# Fitting a nanobody to a barstar family protein

A tryptophan near the N terminus is the most distinctive residue of this site on the target, a barstar family protein from a Geminicoccaceae bacterium. The binder is a nanobody (VHH). All structures and binding effects here are computational predictions, with no experimental measurements behind them.

Target sequence: MSGWPRVARLDGRQRTKAAVMRKLRRDLRLPRHFGGNLDALFDSLTTDVGGPVRVSWHVTKGAAAGLGDDLAPLRRTMEEAAAERPDLEVAIRG

Starting nanobody: QVQLQESGGGLVQAGDSLRLSCAASGRSISTDIVGWFRQAPGKEREFVAASMVNPVYADSVKGRFTISRNNAKNTVYLQMNSLKPEDTAVYYCVALVILDPDDPDPPGFTLYWGQGTQVTVSS

Folding the sequences together gives this model.
């Protein structure tokens, strides 16, 4: 099996929770039934995406303002998923 | 744009060691994922190793190959020990570039490839 990591890239262009989930779905090739909620994200990052994974997120001021109260739960979900598996790296700046 | 130049390939005997180097230029690779693929004659290109916080290896090379990086030299290495004839291949350095000003929305796994270096292991 290929062992090359899958990579998701998030930056200032994702200013809503829906945009973040859409980018993650595209970049990580999540299945069509991916629900786009935090529980689905956690499950996908810990169980559904095989092999090594890297999520790189540059949280700009504009993205932080747009996300508002959604930012902290999104960040926490990804960080908690990374704690569950050593082959998932999450790098969040901003 | 990153340019990758491999070196250190050659002809060796089974049981020997080689160290491959991948020198990057054009940009710092400190935040990139850099690794190695190889292609043997008549076979598809296959993954060998990736330089992540916890390095990742193909099952066929675990315990024999070690990937490492020197960010000050902008270089990634593949130490190959206990070489076997089955390791004979062209070895390619590969980088995944996260931020590319010429491609503002690249696919999630766009790879940049070096030219390759031949490793031949005779019995």
């Amino acid at each position: 099996m290929s062992g090359w990591p899958r990579v998701a890239r998030l930056d200032g262009r994702q200013r809503t929770k829906a945009a973040v989930m859409r980018k993650l779905r595209r970049d990580l090739r999540l299945p069509r039934h991916f629900g786009g909620n935090l529980d689905a994200l956690f499950d996908s990052l810990t169980t559904d995406v095989g092999g090594p994974v890297r999520v790189s997120w540059h949280v700009t001021k504009g993205a932080a303002a747009g996300l508002g109260d959604d930012l902290a739960p999104l960040r926490r979900t990804m960080e908690e998923a990374a704690a569950e598996r050593p082959d998932l790296e999450v790098a969040i700046r901003g | 744009q990153v340019q990758l130049q491999e070196s250190g390939g050659g002809l060796v005997q089974a049981g020997d060691s080689l160290r491959l180097s991948c020198a990057a230029s054009g940009r710092s690779i400190s935040t990139d994922i850099v690794g190695w693929f190889r292609q043997a004659p008549g076979k598809e290109r296959e993954f060998v190793a990736a330089s992540m916080v916890n390095p990742v290896y193909a099952d066929s090379v675990k315990g024999r190959f070690t990937i490492s990086r020197n960010n000050a030299k902008n270089t990634v290495y593949l130490q190959m020990n206990s070489l076997k004839p089955e390791d004979t291949a062209v070895y390619y350095c590969v980088a995944l570039v996260i931020l590319d000003p010429d491609d503002p929305d690249p696919p999630g796994f766009t790879l940049y490839w070096g030219q390759g270096t031949q490793v031949t292991v005779s019995s």

Numbering runs sequentially along each chain and follows no antibody scheme. In the starting model, target Trp4 lies against binder Ile33 (CDR1), Phe37 and Phe47 (framework), Ala50 (CDR2), and Val94, Leu96 and Leu111 (CDR3). CDR2 also meets target Pro52, Pro86 and Glu89, while CDR3 reaches the target's basic Arg9, Lys23 and Arg26. Each round changes the parent sequence, meaning the best nanobody so far, and is compared with it.

## Round 1: V53K+P106A+G108E

V53K+P106A+G108E is a predicted gain and becomes the parent sequence. In CDR3, Gly108 only grazes target Arg9, whereas Glu108 forms salt bridges with target Arg9, Lys23 and Arg13, despite the like charge of target Asp27 nearby. Binder Ala106 gives up the proline's contact with Arg9, which now engages binder Leu99 and Asp100. In CDR2, Lys53 keeps the valine's packing and backbone hydrogen bond with target Glu89. An acid suits this basic patch, but this round alone cannot divide the credit.

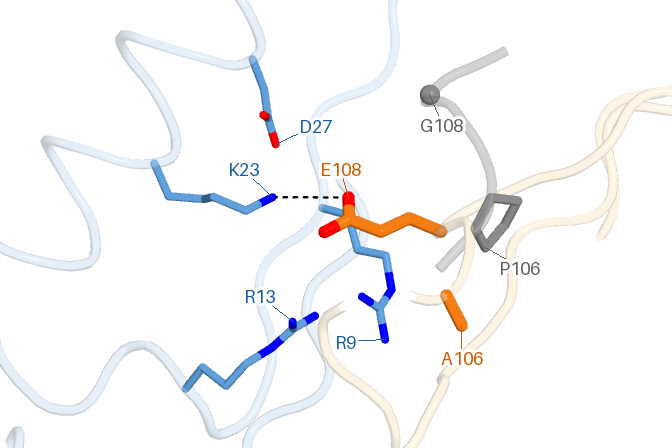
G108E and P106A by target Arg9, Arg13, Lys23 and Asp27, with the old binder laid onto the new pose, old side chains gray, new ones orange and target residues blue. Dashes in these pictures mark polar contacts in a single prediction; the text follows the consensus of the predictions, so the two can differ.

## Round 2: G35Y+V56S+I98D

The calculation strongly disfavors G35Y+V56S+I98D. In the parent sequence, Gly35 (CDR1) brushes target Trp4, Val56 (CDR2) rests on target Pro52, and Ile98 (CDR3) lies against target Arg9. The variant has no reliable bound structure, so crowding by tyrosine cannot be separated from lost packing at the other positions.

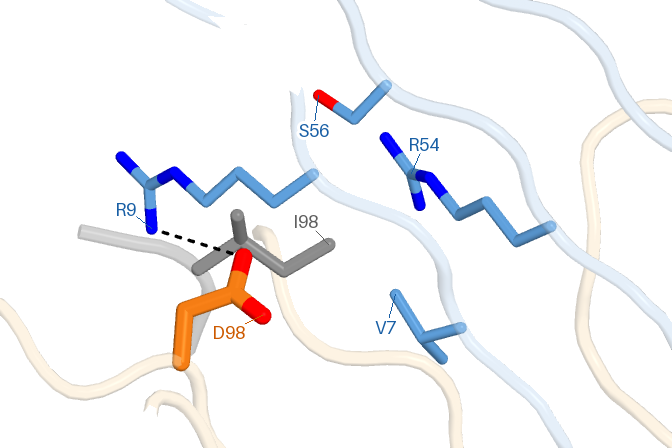
I98D with target Val7, Arg9, Arg54 and Ser56.

## Round 3: G35M

G35M alone is a large predicted loss, and again the nanobody cannot be placed with confidence. Having no side chain, binder Gly35 probably leaves room for the ring of target Trp4, and methionine would compete for that space.

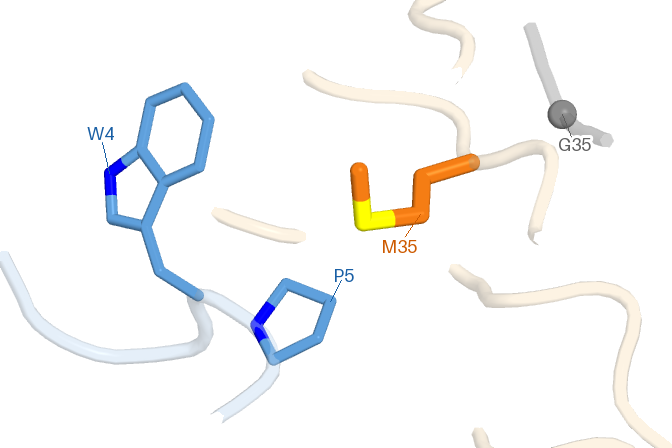
G35M beside target Trp4 and Pro5.

## Round 4: T110P

T110P is favored by the calculation and carried forward. Neither residue at this CDR3 position holds a lasting contact with the target. However, neighboring binder Phe109 now leans on target Asp27, while binder Asp100 loses its salt bridge to target Arg9. Proline restricts the backbone, so it may help by presenting the phenylalanine to the target.

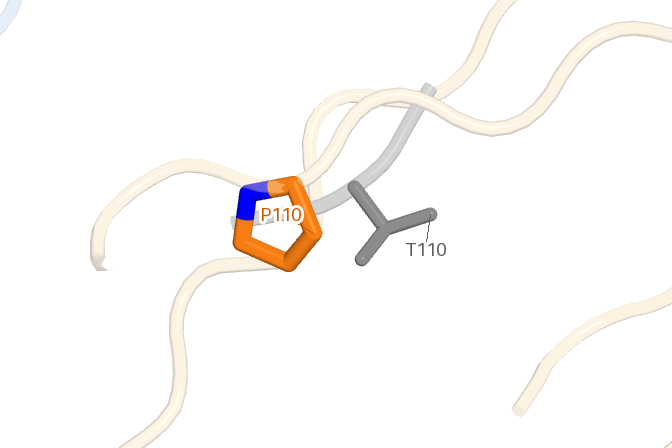
T110P, with no target residue close enough to draw.

## Round 5: L99T

L99T is essentially neutral in the calculation, and the parent sequence keeps leucine. Both residues make the same backbone hydrogen bond from CDR3 to target Arg9, which plausibly explains why this exchange of side chains matters little.

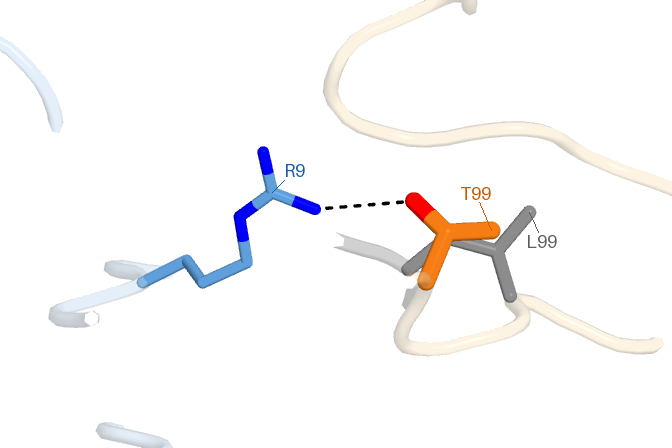
L99T next to target Arg9.

## Round 6: A50I

A50I gives a predicted loss and is dropped. Like alanine, isoleucine at this CDR2 position touches target Trp4 and Pro5. Elsewhere, binder Phe47 comes off Trp4, binder Met52 leaves target Arg54, and binder Leu99 loses its hydrogen bond to target Arg9. The extra bulk seems to disturb the surrounding fit.

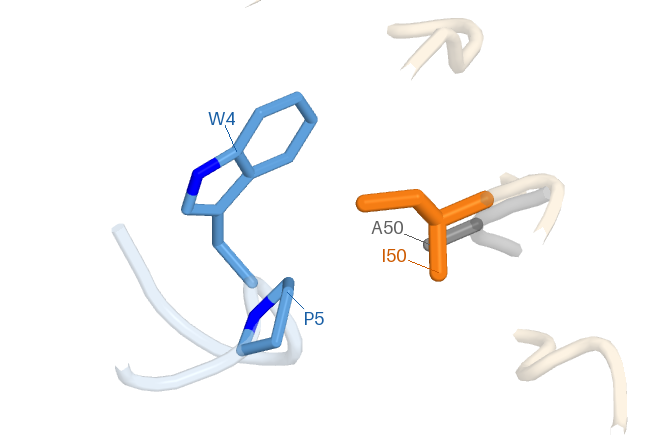
A50I with target Trp4 and Pro5.

## Round 7: I33G

I33G is strongly disfavored by the calculation. In CDR1, Ile33 spans target Trp4, Pro5 and Arg54, and with glycine no dependable complex emerges. The likely cost is the missing hydrophobic surface, perhaps together with a looser backbone.

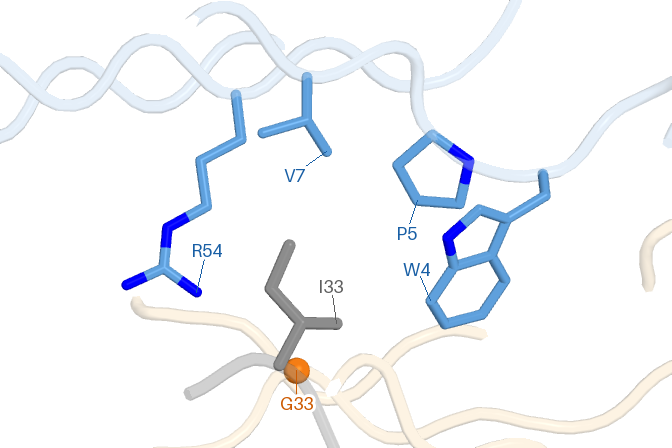
I33G among target Trp4, Pro5, Val7 and Arg54.

## Round 8: G35F+L96Y+L111M

G35F+L96Y+L111M brings a large predicted loss. Beforehand, binder Gly35 lightly meets target Trp4, while in CDR3 Leu96 contacts target Trp4 and Val7, and Leu111 contacts target Met1. The variant gives no trustworthy arrangement to inspect. Given round 3, phenylalanine at 35 could be enough to explain this, though the other changes may contribute.

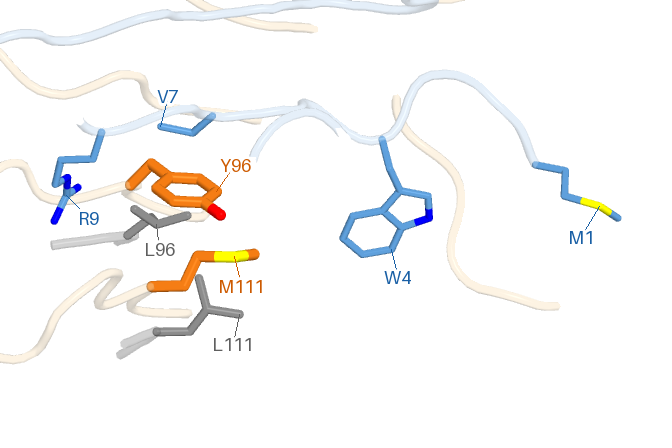
L96Y and L111M with target Met1, Trp4, Val7 and Arg9.

## Round 9: P101D

The calculation favors P101D, which joins the parent sequence. Pro101 in CDR3 only skims target Arg9, Asp11 and Arg13, and Asp101 only skims Arg13. Binder Glu108 gains a backbone hydrogen bond to Arg9. Negative charge near the arginines may help, as may release of the proline's constraint, but the aspartate itself shows no salt bridge.

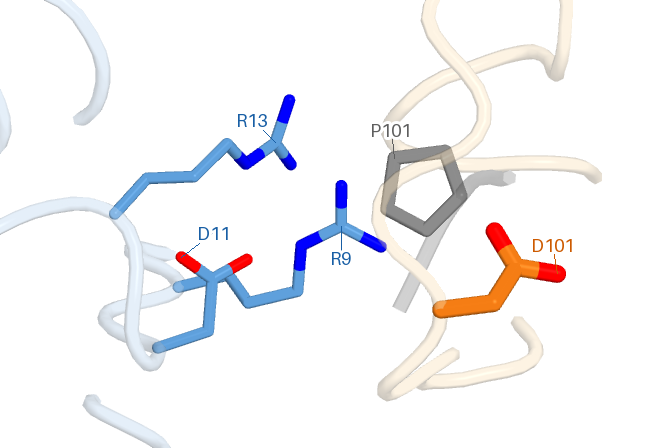
P101D near target Arg9, Asp11 and Arg13.

## Round 10: V97I

V97I is a predicted loss, so valine stays. Neither side chain at this CDR3 position consistently reaches the target. Binder Leu96 gains contact with target Val7, while binder Glu108 loses its backbone hydrogen bond to target Arg9, suggesting an indirect effect on loop shape.

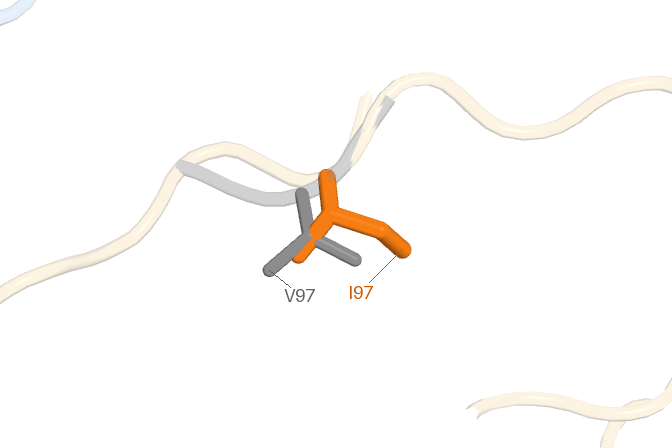
V97I, with no target residue within drawing range.

## Round 11: P104S

P104S is disfavored by the calculation and left behind. This CDR3 position has no persistent target contact with either residue. The only difference is new packing of binder Leu96 against target Val7, so the contacts do not explain the loss.

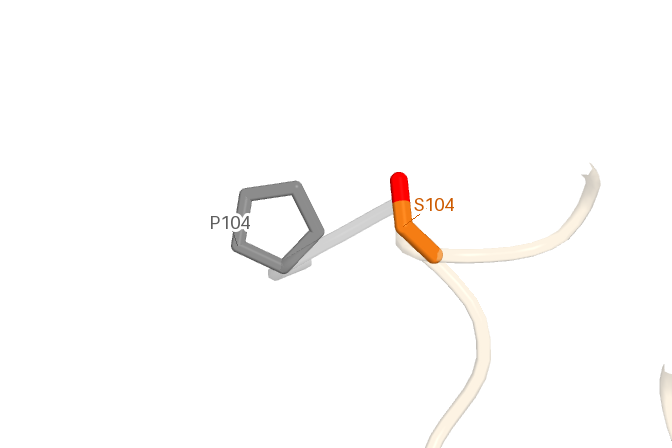
P104S with the old binder laid onto the new pose and no target residue near enough to show.

## Round 12: L111E

For L111E, the predicted loss is large. Leu111 in CDR3 makes only glancing contact with target Met1 and Trp4, and glutamate retains just the touch on Trp4. Binder Leu96 and Ile98 gain contact with target Val7, and a backbone hydrogen bond to target Arg9 passes from binder Glu108 to Asp101. A charge may be poorly tolerated beside the nonpolar Trp4 cluster, even with so little direct contact.

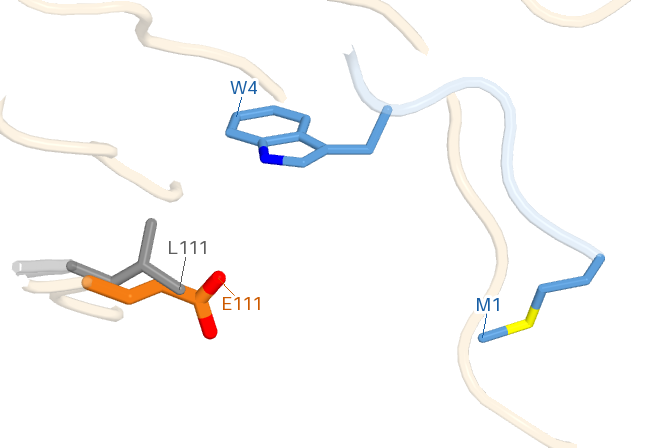
L111E beside target Met1 and Trp4.

## Round 13: V56T

The calculation disfavors V56T, and it is not kept. Both residues at this CDR2 position sit against target Pro52, but threonine replaces a methyl with a hydroxyl, probably a poorer partner for a proline ring. Binder Glu108 also loses its backbone hydrogen bond to target Arg9.

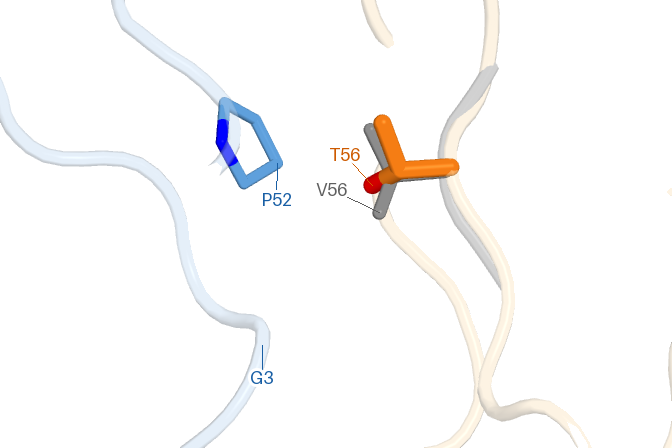
V56T with target Gly3 and Pro52.

## Round 14: E108G

E108G, a return to the starting residue, is a large predicted loss. Glycine keeps the backbone hydrogen bond to target Arg9 but cannot form the salt bridge to target Lys23, and binder Asp100 loses its bridge to target Arg93. New contacts from binder Leu96 to target Val7, and from binder Leu111 and Trp113 to target Met1, do not compensate. This isolates one change from round 1: in the current parent sequence, the glutamate's benefit outweighs any repulsion from target Asp27.

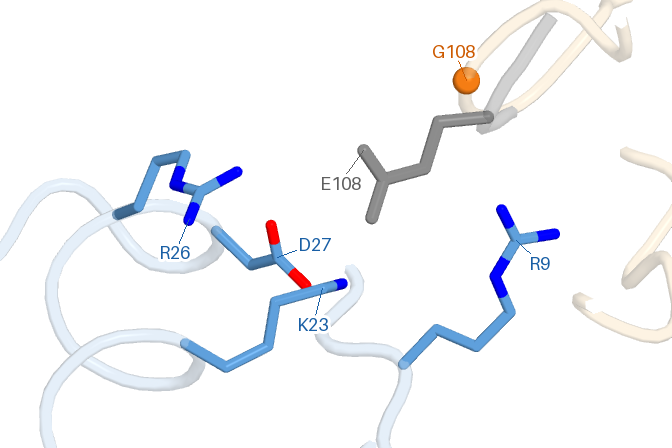
E108G with target Arg9, Lys23, Arg26 and Asp27.

## Round 15: A50E

A50E is heavily disfavored by the calculation, which finds no convincing binding mode. Glutamate would bring bulk and charge to where binder Ala50 meets target Trp4 and Pro5. Since nonpolar isoleucine also loses here, space is probably tight, and burying a charge may add to the penalty.

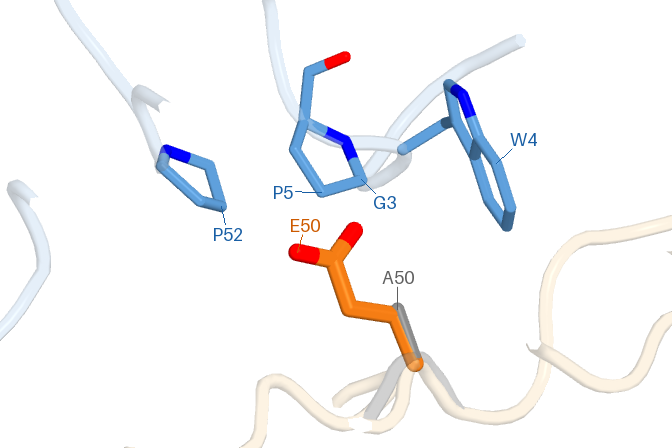
The A50E variant laid onto the earlier design's pose, with target Gly3, Trp4, Pro5 and Pro52.

## Round 16: V94F

V94F produces a large predicted loss. Val94, at the base of CDR3, touches target Trp4, whereas phenylalanine meets target Pro5 and the nanobody shifts. Binder Ile33, Phe47 and Ala50 all lose Trp4. Binder Phe47 and Met52 pick up target Pro52, and binder Val56 picks up target Asp87. The larger ring appears to displace the tryptophan from its pocket.

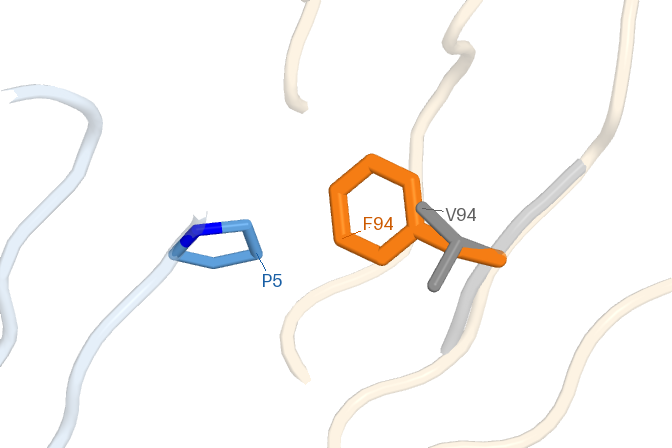
V94F by target Pro5, with the old binder laid onto the new pose.

## Round 17: G35V

The calculation strongly disfavors G35V. Where glycine just reaches target Trp4, valine contacts target Pro5, and binder Ile33, Phe47 and Ala50 again lose Trp4. The tryptophan now meets binder Trp113, while binder Arg45 gains target Met1 and binder Met52 gains target Pro52. Even a modest side chain seems to obstruct the pocket, consistent with the methionine, tyrosine and phenylalanine variants.

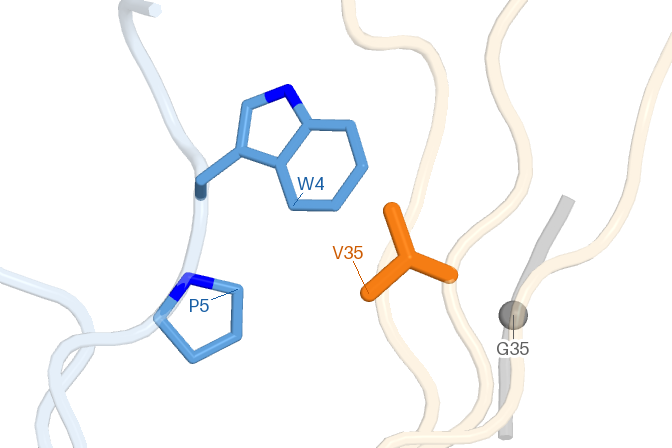
G35V next to target Trp4 and Pro5.

## Round 18: S28T+V97I+P104S

S28T+V97I+P104S comes out as a predicted loss and is discarded. None of these positions steadily contacts the target, before or after. Binder Met52 nevertheless leaves target Arg54, and binder Glu108 loses its backbone hydrogen bond to target Arg9. Both CDR3 changes lose individually, and the effect of S28T in CDR1 is unresolved.

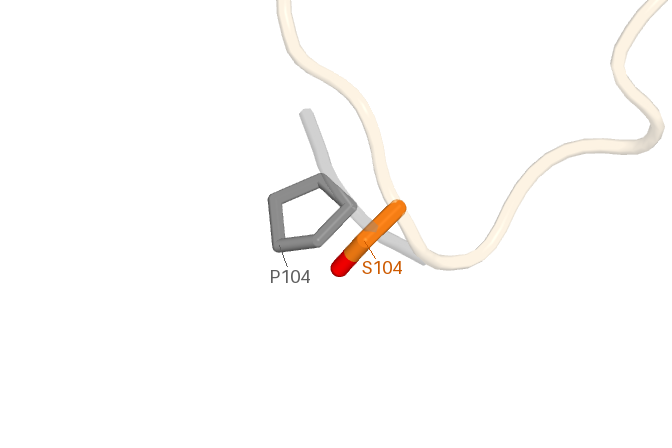
P104S, with no target residue close enough to appear.

## Round 19: F109Y

F109Y is disfavored by the calculation, so phenylalanine remains. In CDR3, Phe109 covers target Val7, Ala8, Arg9 and Asp27. Tyrosine adds hydrogen bonds to target Lys23 and Asp27 but keeps the packing only with Val7 and Arg9. Binder Leu96 gains Val7, while binder Asp100 loses its salt bridge to target Arg93 and binder Glu108 its backbone hydrogen bond to Arg9. The hydroxyl's new bonds apparently fail to repay what is disturbed.

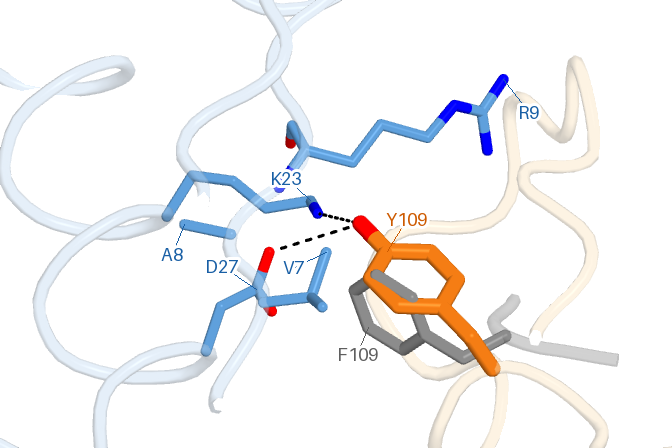
F109Y with target Val7, Ala8, Arg9, Lys23 and Asp27.

## What this target wants from a binder

The best design is the parent sequence from round 9, carrying V53K+P101D+P106A+G108E+T110P. It is a large predicted gain over the start, with moderate confidence in the modelled interface.

Final nanobody: QVQLQESGGGLVQAGDSLRLSCAASGRSISTDIVGWFRQAPGKEREFVAASMKNPVYADSVKGRFTISRNNAKNTVYLQMNSLKPEDTAVYYCVALVILDDDDPDAPEFPLYWGQGTQVTVSS

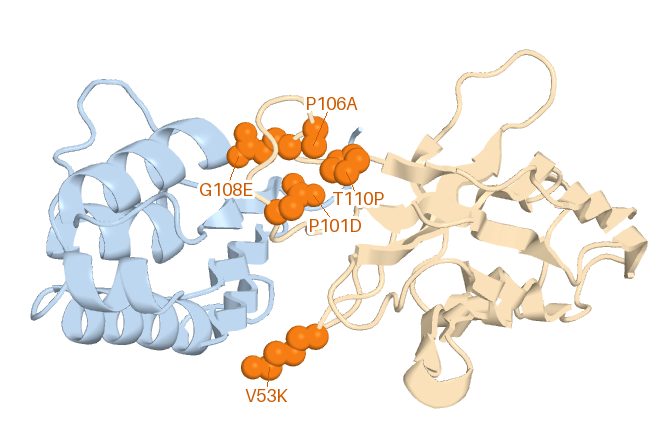
The whole final complex, with the target pale blue, the binder pale orange and side chains that differ from the start as orange spheres.

The predictions favor a nonpolar pocket with room for target Trp4, lined by binder Ile33, Phe37, Phe47, Ala50, Val94 and Leu96. Size appears to matter in both directions: position 33 wants its hydrophobic side chain, while Gly35, Ala50 and Val94 beat every larger replacement tried. Nonpolar Val56 and Leu111 are preferred at the edges. In the model, binder Thr31, Lys53 and Asn54 add hydrogen bonds involving backbone atoms with target Arg54, Glu89 and Pro86, respectively.

At the target's basic patch, the predictions favor an acidic CDR3, with binder Glu108 paired to target Lys23, binder Asp100 to target Arg93, and binder Asp101 near target Arg13. Binder Leu99 and Glu108 make backbone hydrogen bonds with target Arg9, and binder Phe109 supplies an aromatic face beside it. Binder Val97, Pro104 and Pro110 are preferred without lasting target contact, possibly because they shape the loop.

On these predictions, the things to avoid are filling the tryptophan's pocket, placing acids in or beside it, removing the side chains at binder positions 33 and 108, and trading the packing of Phe109 for extra hydrogen bonds.